Student: The target is a TerB family tellurite resistance protein from Burkholderiaceae. Its site mixes leucines and aromatic rings with polar and charged groups. How does a minibinder cover the greasy parts without stranding the polar ones away from water?

Target sequence: MRHYHCNSPEAAGRILAACLLSDGHLGLTELEALDRCGMERRLSLNRSRLLSIVQTLYEDLTRCGYLSWSDVCQVDPATLACLAADVHDRQLRRDIIDLCNEAVMADHSYCDREADFLRLLRDAWQLPAQ

Starting binder, 79 residues: NNDASPAGQARSEALIEELKELFAITFAAMAKNGASEENFVEAFAIHHQYWQILEEPVISIKKLLDALKKLKELHKEVQ

Predicted complex (target, then binder):
Amino acid sequence: MRHYHCNSPEAAGRILAACLLSDGHLGLTELEALDRCGMERRLSLNRSRLLSIVQTLYEDLTRCGYLSWSDVCQVDPATLACLAADVHDRQLRRDIIDLCNEAVMADHSYCDREADFLRLLRDAWQLPAQ
Amino acid sequence: NNDASPAGQARSEALIEELKELFAITFAAMAKNGASEENFVEAFAIHHQYWQILEEPVISIKKLLDALKKLKELHKEVQ
Repeated sequence: MRHYHCNSPEAAGRILAACLLSDGHLGLTELEALDRCGMERRLSLNRSRLLSIVQTLYEDLTRCGYLSWSDVCQVDPATLACLAADVHDRQLRRDIIDLCNEAVMADHSYCDREADFLRLLRDAWQLPAQ
Repeated sequence: NNDASPAGQARSEALIEELKELFAITFAAMAKNGASEENFVEAFAIHHQYWQILEEPVISIKKLLDALKKLKELHKEVQ
């Protein structure tokens, strides 16, 4: 996994990218929902940069020994904890959670992989399930 | 042809390797050339289709060929 600076737009965007990859469903509906929820203002990150981060995360996961699709879609708890460790700012953490929730609610259905991802992320930051 | 047979499995494995390689060079081309949002969305839509194929109890050669055809067209566009 490449390194991003702590609390950077890229560190935050990578967590959002992992959320989008958890179901394997990235579409215009999710991107529009993220824009409406203020992704650019909250993360200092535009769509183009987010998509580049999604691609980079995909490449990094495949190089780290993820051998199949389901491995790429299902970021394990240790990997997620590493990504979450790069974001310490409480406001940025809240913004990431809000954007992840908006993206998964824009999808056709809330799936087990998305639910597991959000649970692990809240656990990593010791946030309540709300 | 029986997709579950040894011959079918060998063919699906070869298609999977071809798709993996084409995904890698297509994503690299999009990063280098500054591909449109629509190109990224299509790339990930094809990749999602590919994930669904791999999760089936018997991997469908026809579906792999369909995904490969789409990805080849996208790669030509983003070059």

Tutor: In principle, by matching shape and giving buried polar groups a partner. We can compare each design with the running best, initially the starting binder. All structures and outcomes here are computed rather than measured, and real binding may differ.

Student: What does W51I do in the binder's second helix?

Tutor: Predicted binding is about the same, so the starting design stays. Tryptophan rests against the target's W69, V72 and C73, while isoleucine only grazes D71 and V72. Binder L54 picks up target S70, which may offset the loss.

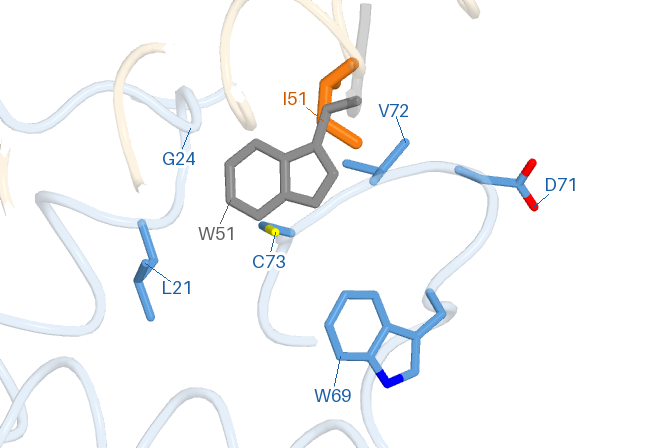
W51I near target L21, G24, W69, D71, V72 and C73, with the old side chain gray, the new one orange and target residues blue. Only one of the repeated predictions is pictured each time, with dashes for its possible hydrogen bonds; some don't hold up in repeat predictions, and the text doesn't count them.

Student: And F40I together with Y50V?

Tutor: The modelled interface improves, making this the running best. Both second-helix positions keep their target partners: L51 and Q55 for position 40, W69 for position 50. Binder F27 loses its packing and backbone hydrogen bond with target Q55. These contacts don't explain the gain, and neither mutation can be credited alone.

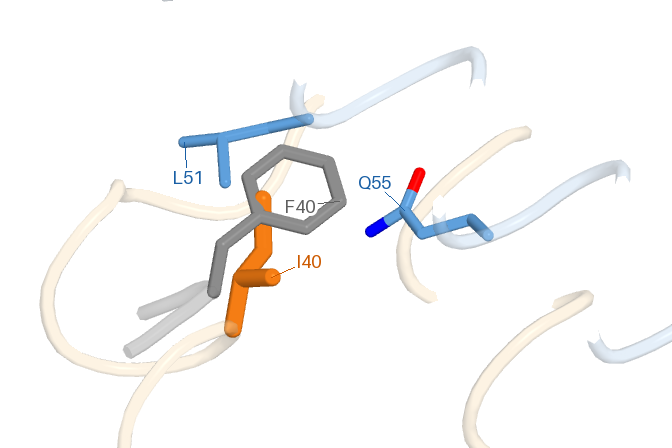
F40I beside target L51 and Q55.

Student: What about E37R?

Tutor: It is predicted to bind far worse and is dropped. The second-helix glutamate lies against target R47 and L51, forming a salt bridge with R47. The variant cannot be placed reliably on the target, plausibly because an attraction becomes a repulsion between positive charges.

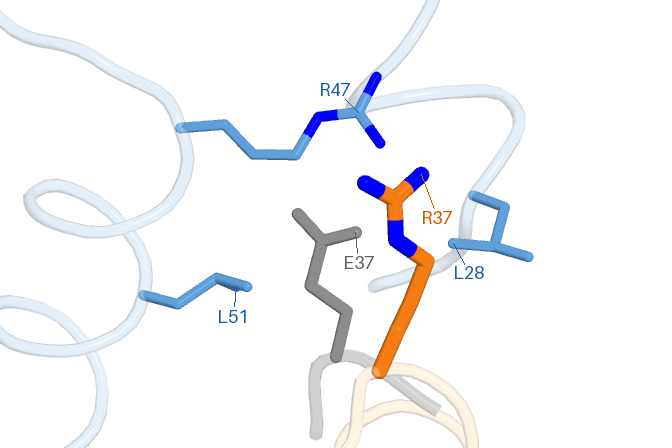
E37R, laid onto the earlier design's pose, with target L28, R47 and L51.

Student: How does A31R fare, in the first helix?

Tutor: It is predicted to strengthen binding greatly and is carried forward. Alanine hardly reaches target Q55. Arginine lies along it, hydrogen-bonds to target T56 and forms a salt bridge with E59, so its length and charge seem to suit this polar patch. Binder F27 also regains its Q55 contacts. The gain comes despite lost links from binder K20, I40 and E55 to target L67, Q55 and R113, respectively.

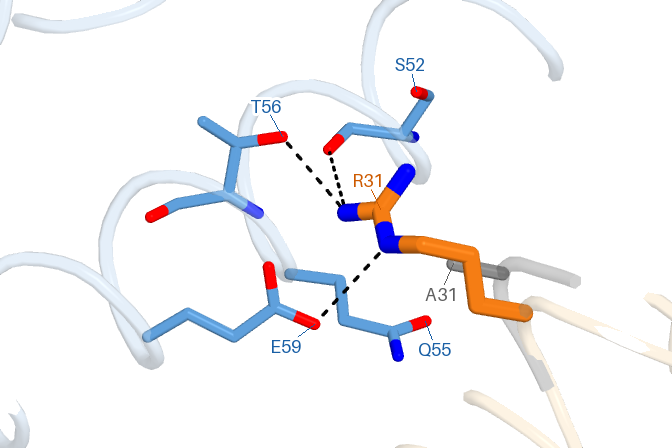
A31R with target S52, Q55, T56 and E59.

Student: What happens with H47R?

Tutor: The modelled interface deteriorates sharply, so histidine stays. From the second helix it nestles against target Y58, W69 and V72. Arginine trades V72 for C73, and although some contacts appear elsewhere, binder F27 and R31 both lose target Q55. A long, charged chain may fit this aromatic neighbourhood poorly and displace the first helix.

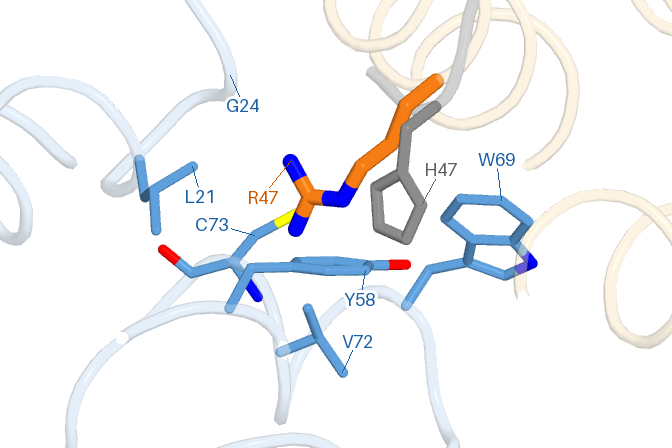
H47R among target L21, G24, Y58, W69, V72 and C73.

Student: And K20I with F23N?

Tutor: The pair is predicted to weaken binding and is set aside. Both first-helix positions still touch target W69, while isoleucine adds target Y66 and asparagine hydrogen-bonds to Y58. However, binder W51 loses target W69 and C73. Poorer aromatic packing may outweigh the additions, though the mutations' effects can't be separated.

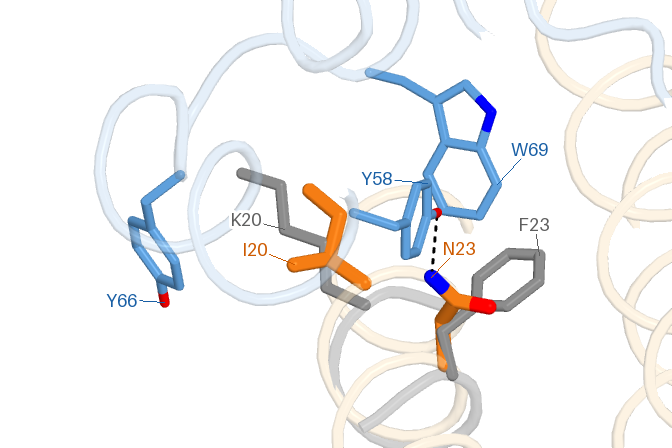
K20I and F23N with target Y58, Y66 and W69.

Student: What does A43F do?

Tutor: This design is predicted to bind better and becomes the running best. Alanine, on the second helix, has no lasting target contact, whereas phenylalanine reaches target Y58, probably burying more of that ring. Binder F27 gains target E59 but loses its backbone hydrogen bond to Q55, and binder I40 regains Q55.

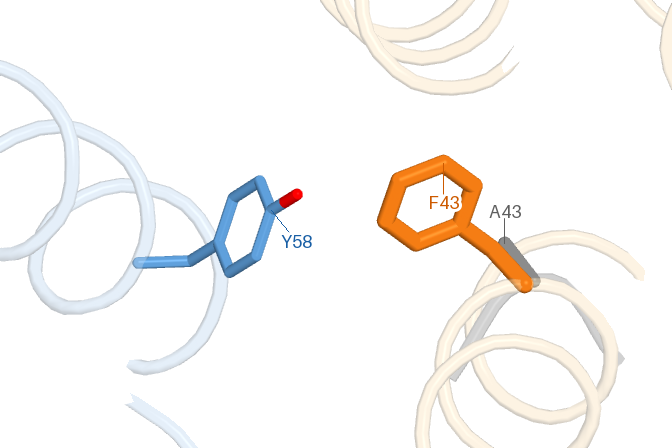
A43F beside target Y58.

Student: How about N39D?

Tutor: Predicted binding is essentially unchanged, and asparagine stays. Neither residue at this second-helix position steadily engages the target, so the added charge probably has little to act on.

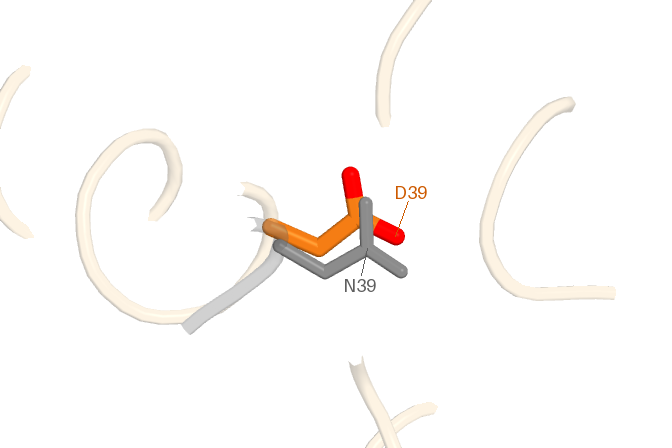
N39D, with no target residue close enough to draw.

Student: What if F43A is combined with V50L?

Tutor: That is predicted to weaken binding greatly, so neither is kept. Alanine gives up target Y58, while leucine meets target W69 as valine does. Among other shifts, binder E37 loses target L28 and binder I40 loses Q55. Removing the ring probably costs something, but the drop exceeds the earlier gain from adding it, so leucine may contribute too.

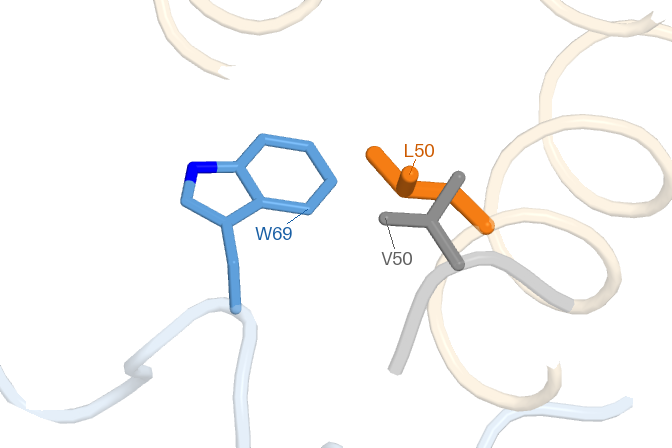
V50L beside target W69.

Student: And F43Y?

Tutor: The modelled interface holds about level, so phenylalanine remains. Tyrosine keeps the packing against target Y58 and adds a hydrogen bond to it. The ring seems to be what matters, and the bond may only repay the cost of taking the hydroxyl out of water.

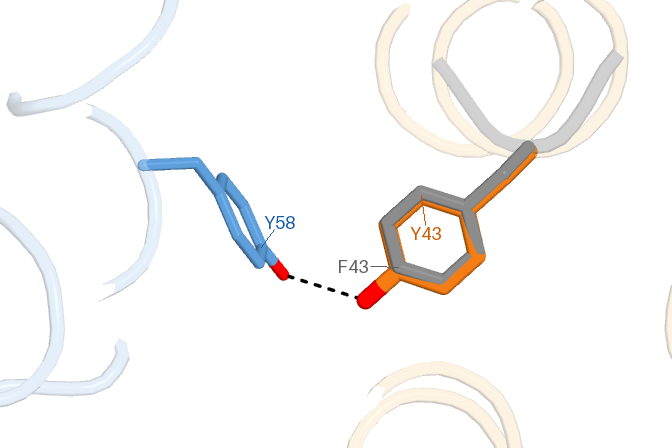
F43Y beside target Y58.

Student: What comes of E37W with H48Y?

Tutor: The design is predicted to bind worse and is not kept. Glutamate touches target L28, L31, R47 and L51, but tryptophan retains only L28, with no salt bridge. Along the same helix, tyrosine keeps histidine's contacts with target D23 and G24, adding C73 and a hydrogen bond to R113. The losses at binder position 37 are the likelier cause, though this design doesn't isolate them.

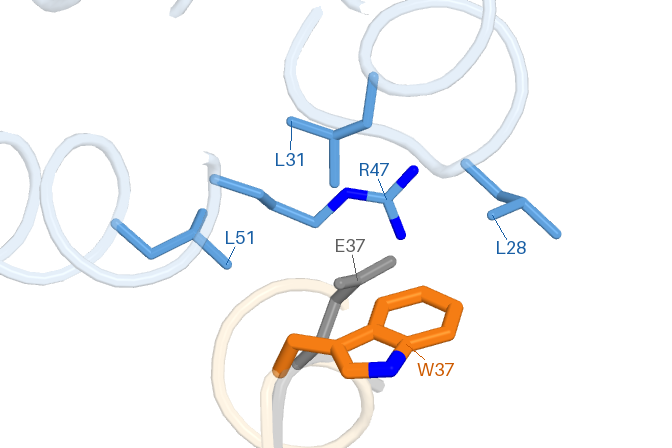
E37W with target L28, L31, R47 and L51.

Student: What about A4N?

Tutor: It makes no appreciable difference to predicted binding, and the running best stands. This position lies in a loop near the binder's start, where neither side chain holds a target contact.

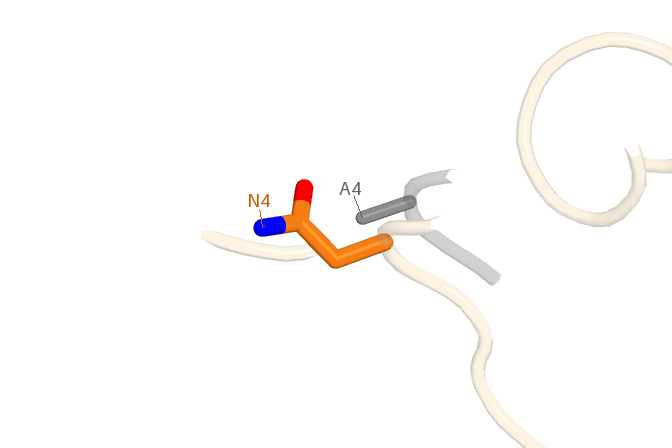
A4N, with no target residue near enough to show.

Student: How does F44V fare?

Tutor: The modelled interface deteriorates, so phenylalanine stays. From the second helix its ring spans target L21, L26, V54, Q55 and Y58. Valine reaches only the leucines. It is still hydrophobic but apparently too small, even with binder H48 gaining target C73.

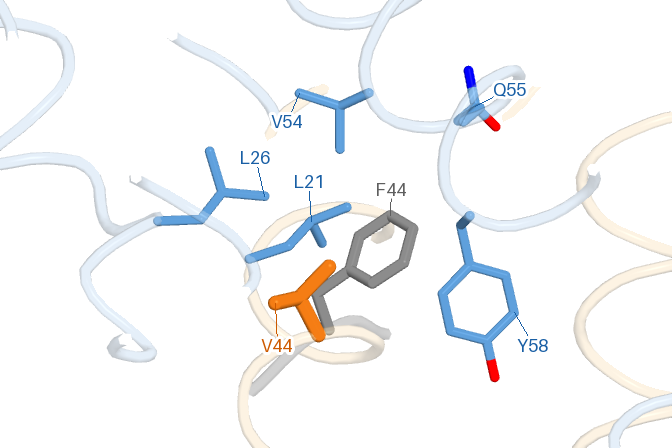
F44V among target L21, L26, V54, Q55 and Y58.

Student: And R31K together with E37L?

Tutor: This design is predicted to bind far worse, and both are discarded. Lysine preserves the salt bridge to target E59 but loses Q55 and the hydrogen bond to T56. Leucine keeps only target L28, forfeiting the R47 salt bridge. Either could matter: lysine lacks arginine's broad hydrogen-bonding group, and leucine cannot pair with a charge.

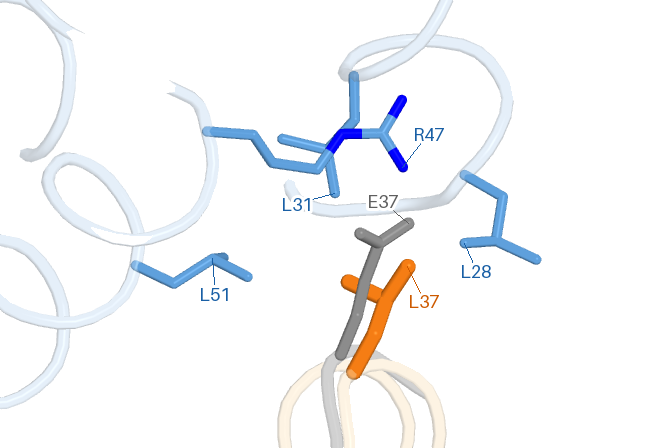
E37L with target L28, L31, R47 and L51.

Student: What does H47S do?

Tutor: It is predicted to weaken binding, so histidine is retained. In the running best, histidine hydrogen-bonds to target Y58 and sits against Y58, W69 and V72. Serine merely brushes W69, and binder W51 loses that ring too. With both longer arginine and shorter serine faring worse, the position seems to suit a compact polar ring.

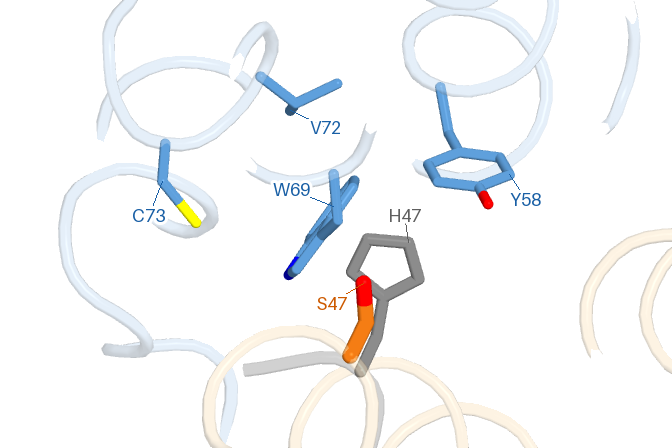
H47S with target Y58, W69, V72 and C73.

Student: And F27I?

Tutor: The variant is predicted to bind worse and is left behind. On the first helix, phenylalanine covers target Q55, Y58 and E59, while isoleucine misses E59. Binder R31 and H48 gain some packing, but binder E37 loses target L31. The broader ring probably covers this stretch of target helix better.

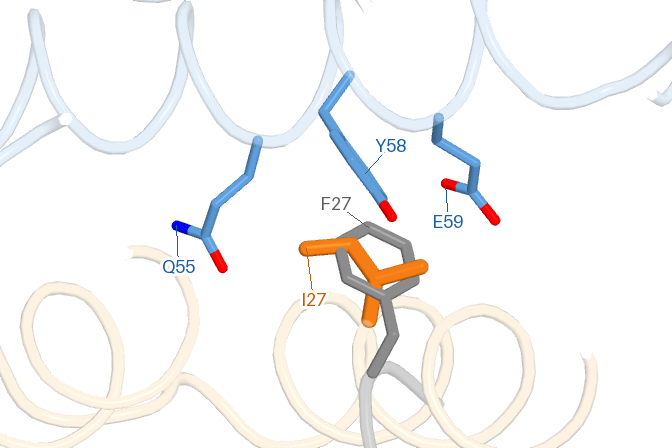
F27I with target Q55, Y58 and E59.

Student: Which design is best overall?

Tutor: The one carrying A31R, F40I, A43F and Y50V. It is predicted to bind far better than the start, with a confidently modelled interface.

Its sequence: NNDASPAGQARSEALIEELKELFAITFAAMRKNGASEENIVEFFAIHHQVWQILEEPVISIKKLLDALKKLKELHKEVQ

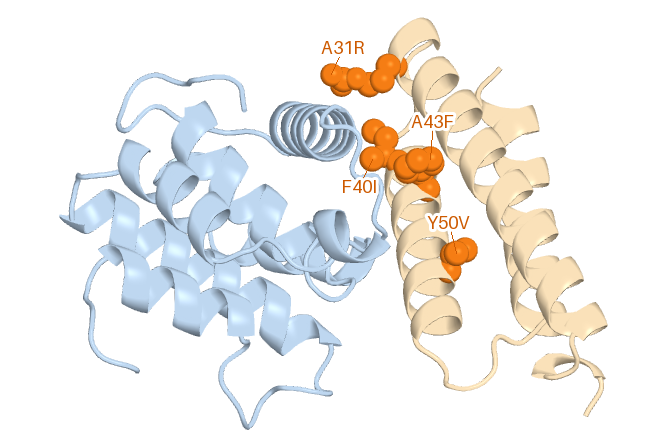
The whole final complex, with the target pale blue, the binder pale orange and side chains that differ from the start as orange spheres.

Student: So what does this target want from a binder?

Tutor: The predictions favor an aromatic core flanked by matched charges. Binder E37 supplies an acid for target R47, and binder R31 a long, basic hydrogen-bond donor for target T56 and E59. Binder F27, F43, F44 and H47 gather around target Y58, with F44 also reaching the target's L21 and L26. Tyrosine serves about equally at binder position 43.

Target W69 is covered by binder K20, F23, H47, V50, W51 and L54, though position 51 tolerates isoleucine. The branched hydrophobics at binder positions 40 and 50 are supported as a pair.

The predictions argue against reversing the charge at binder position 37, and probably against removing it. They also disfavor shrinking the rings at 27, 43 or 44, or swapping histidine 47 for arginine or serine. The mutations away from the interface, at 4 and 39, offer no expected benefit.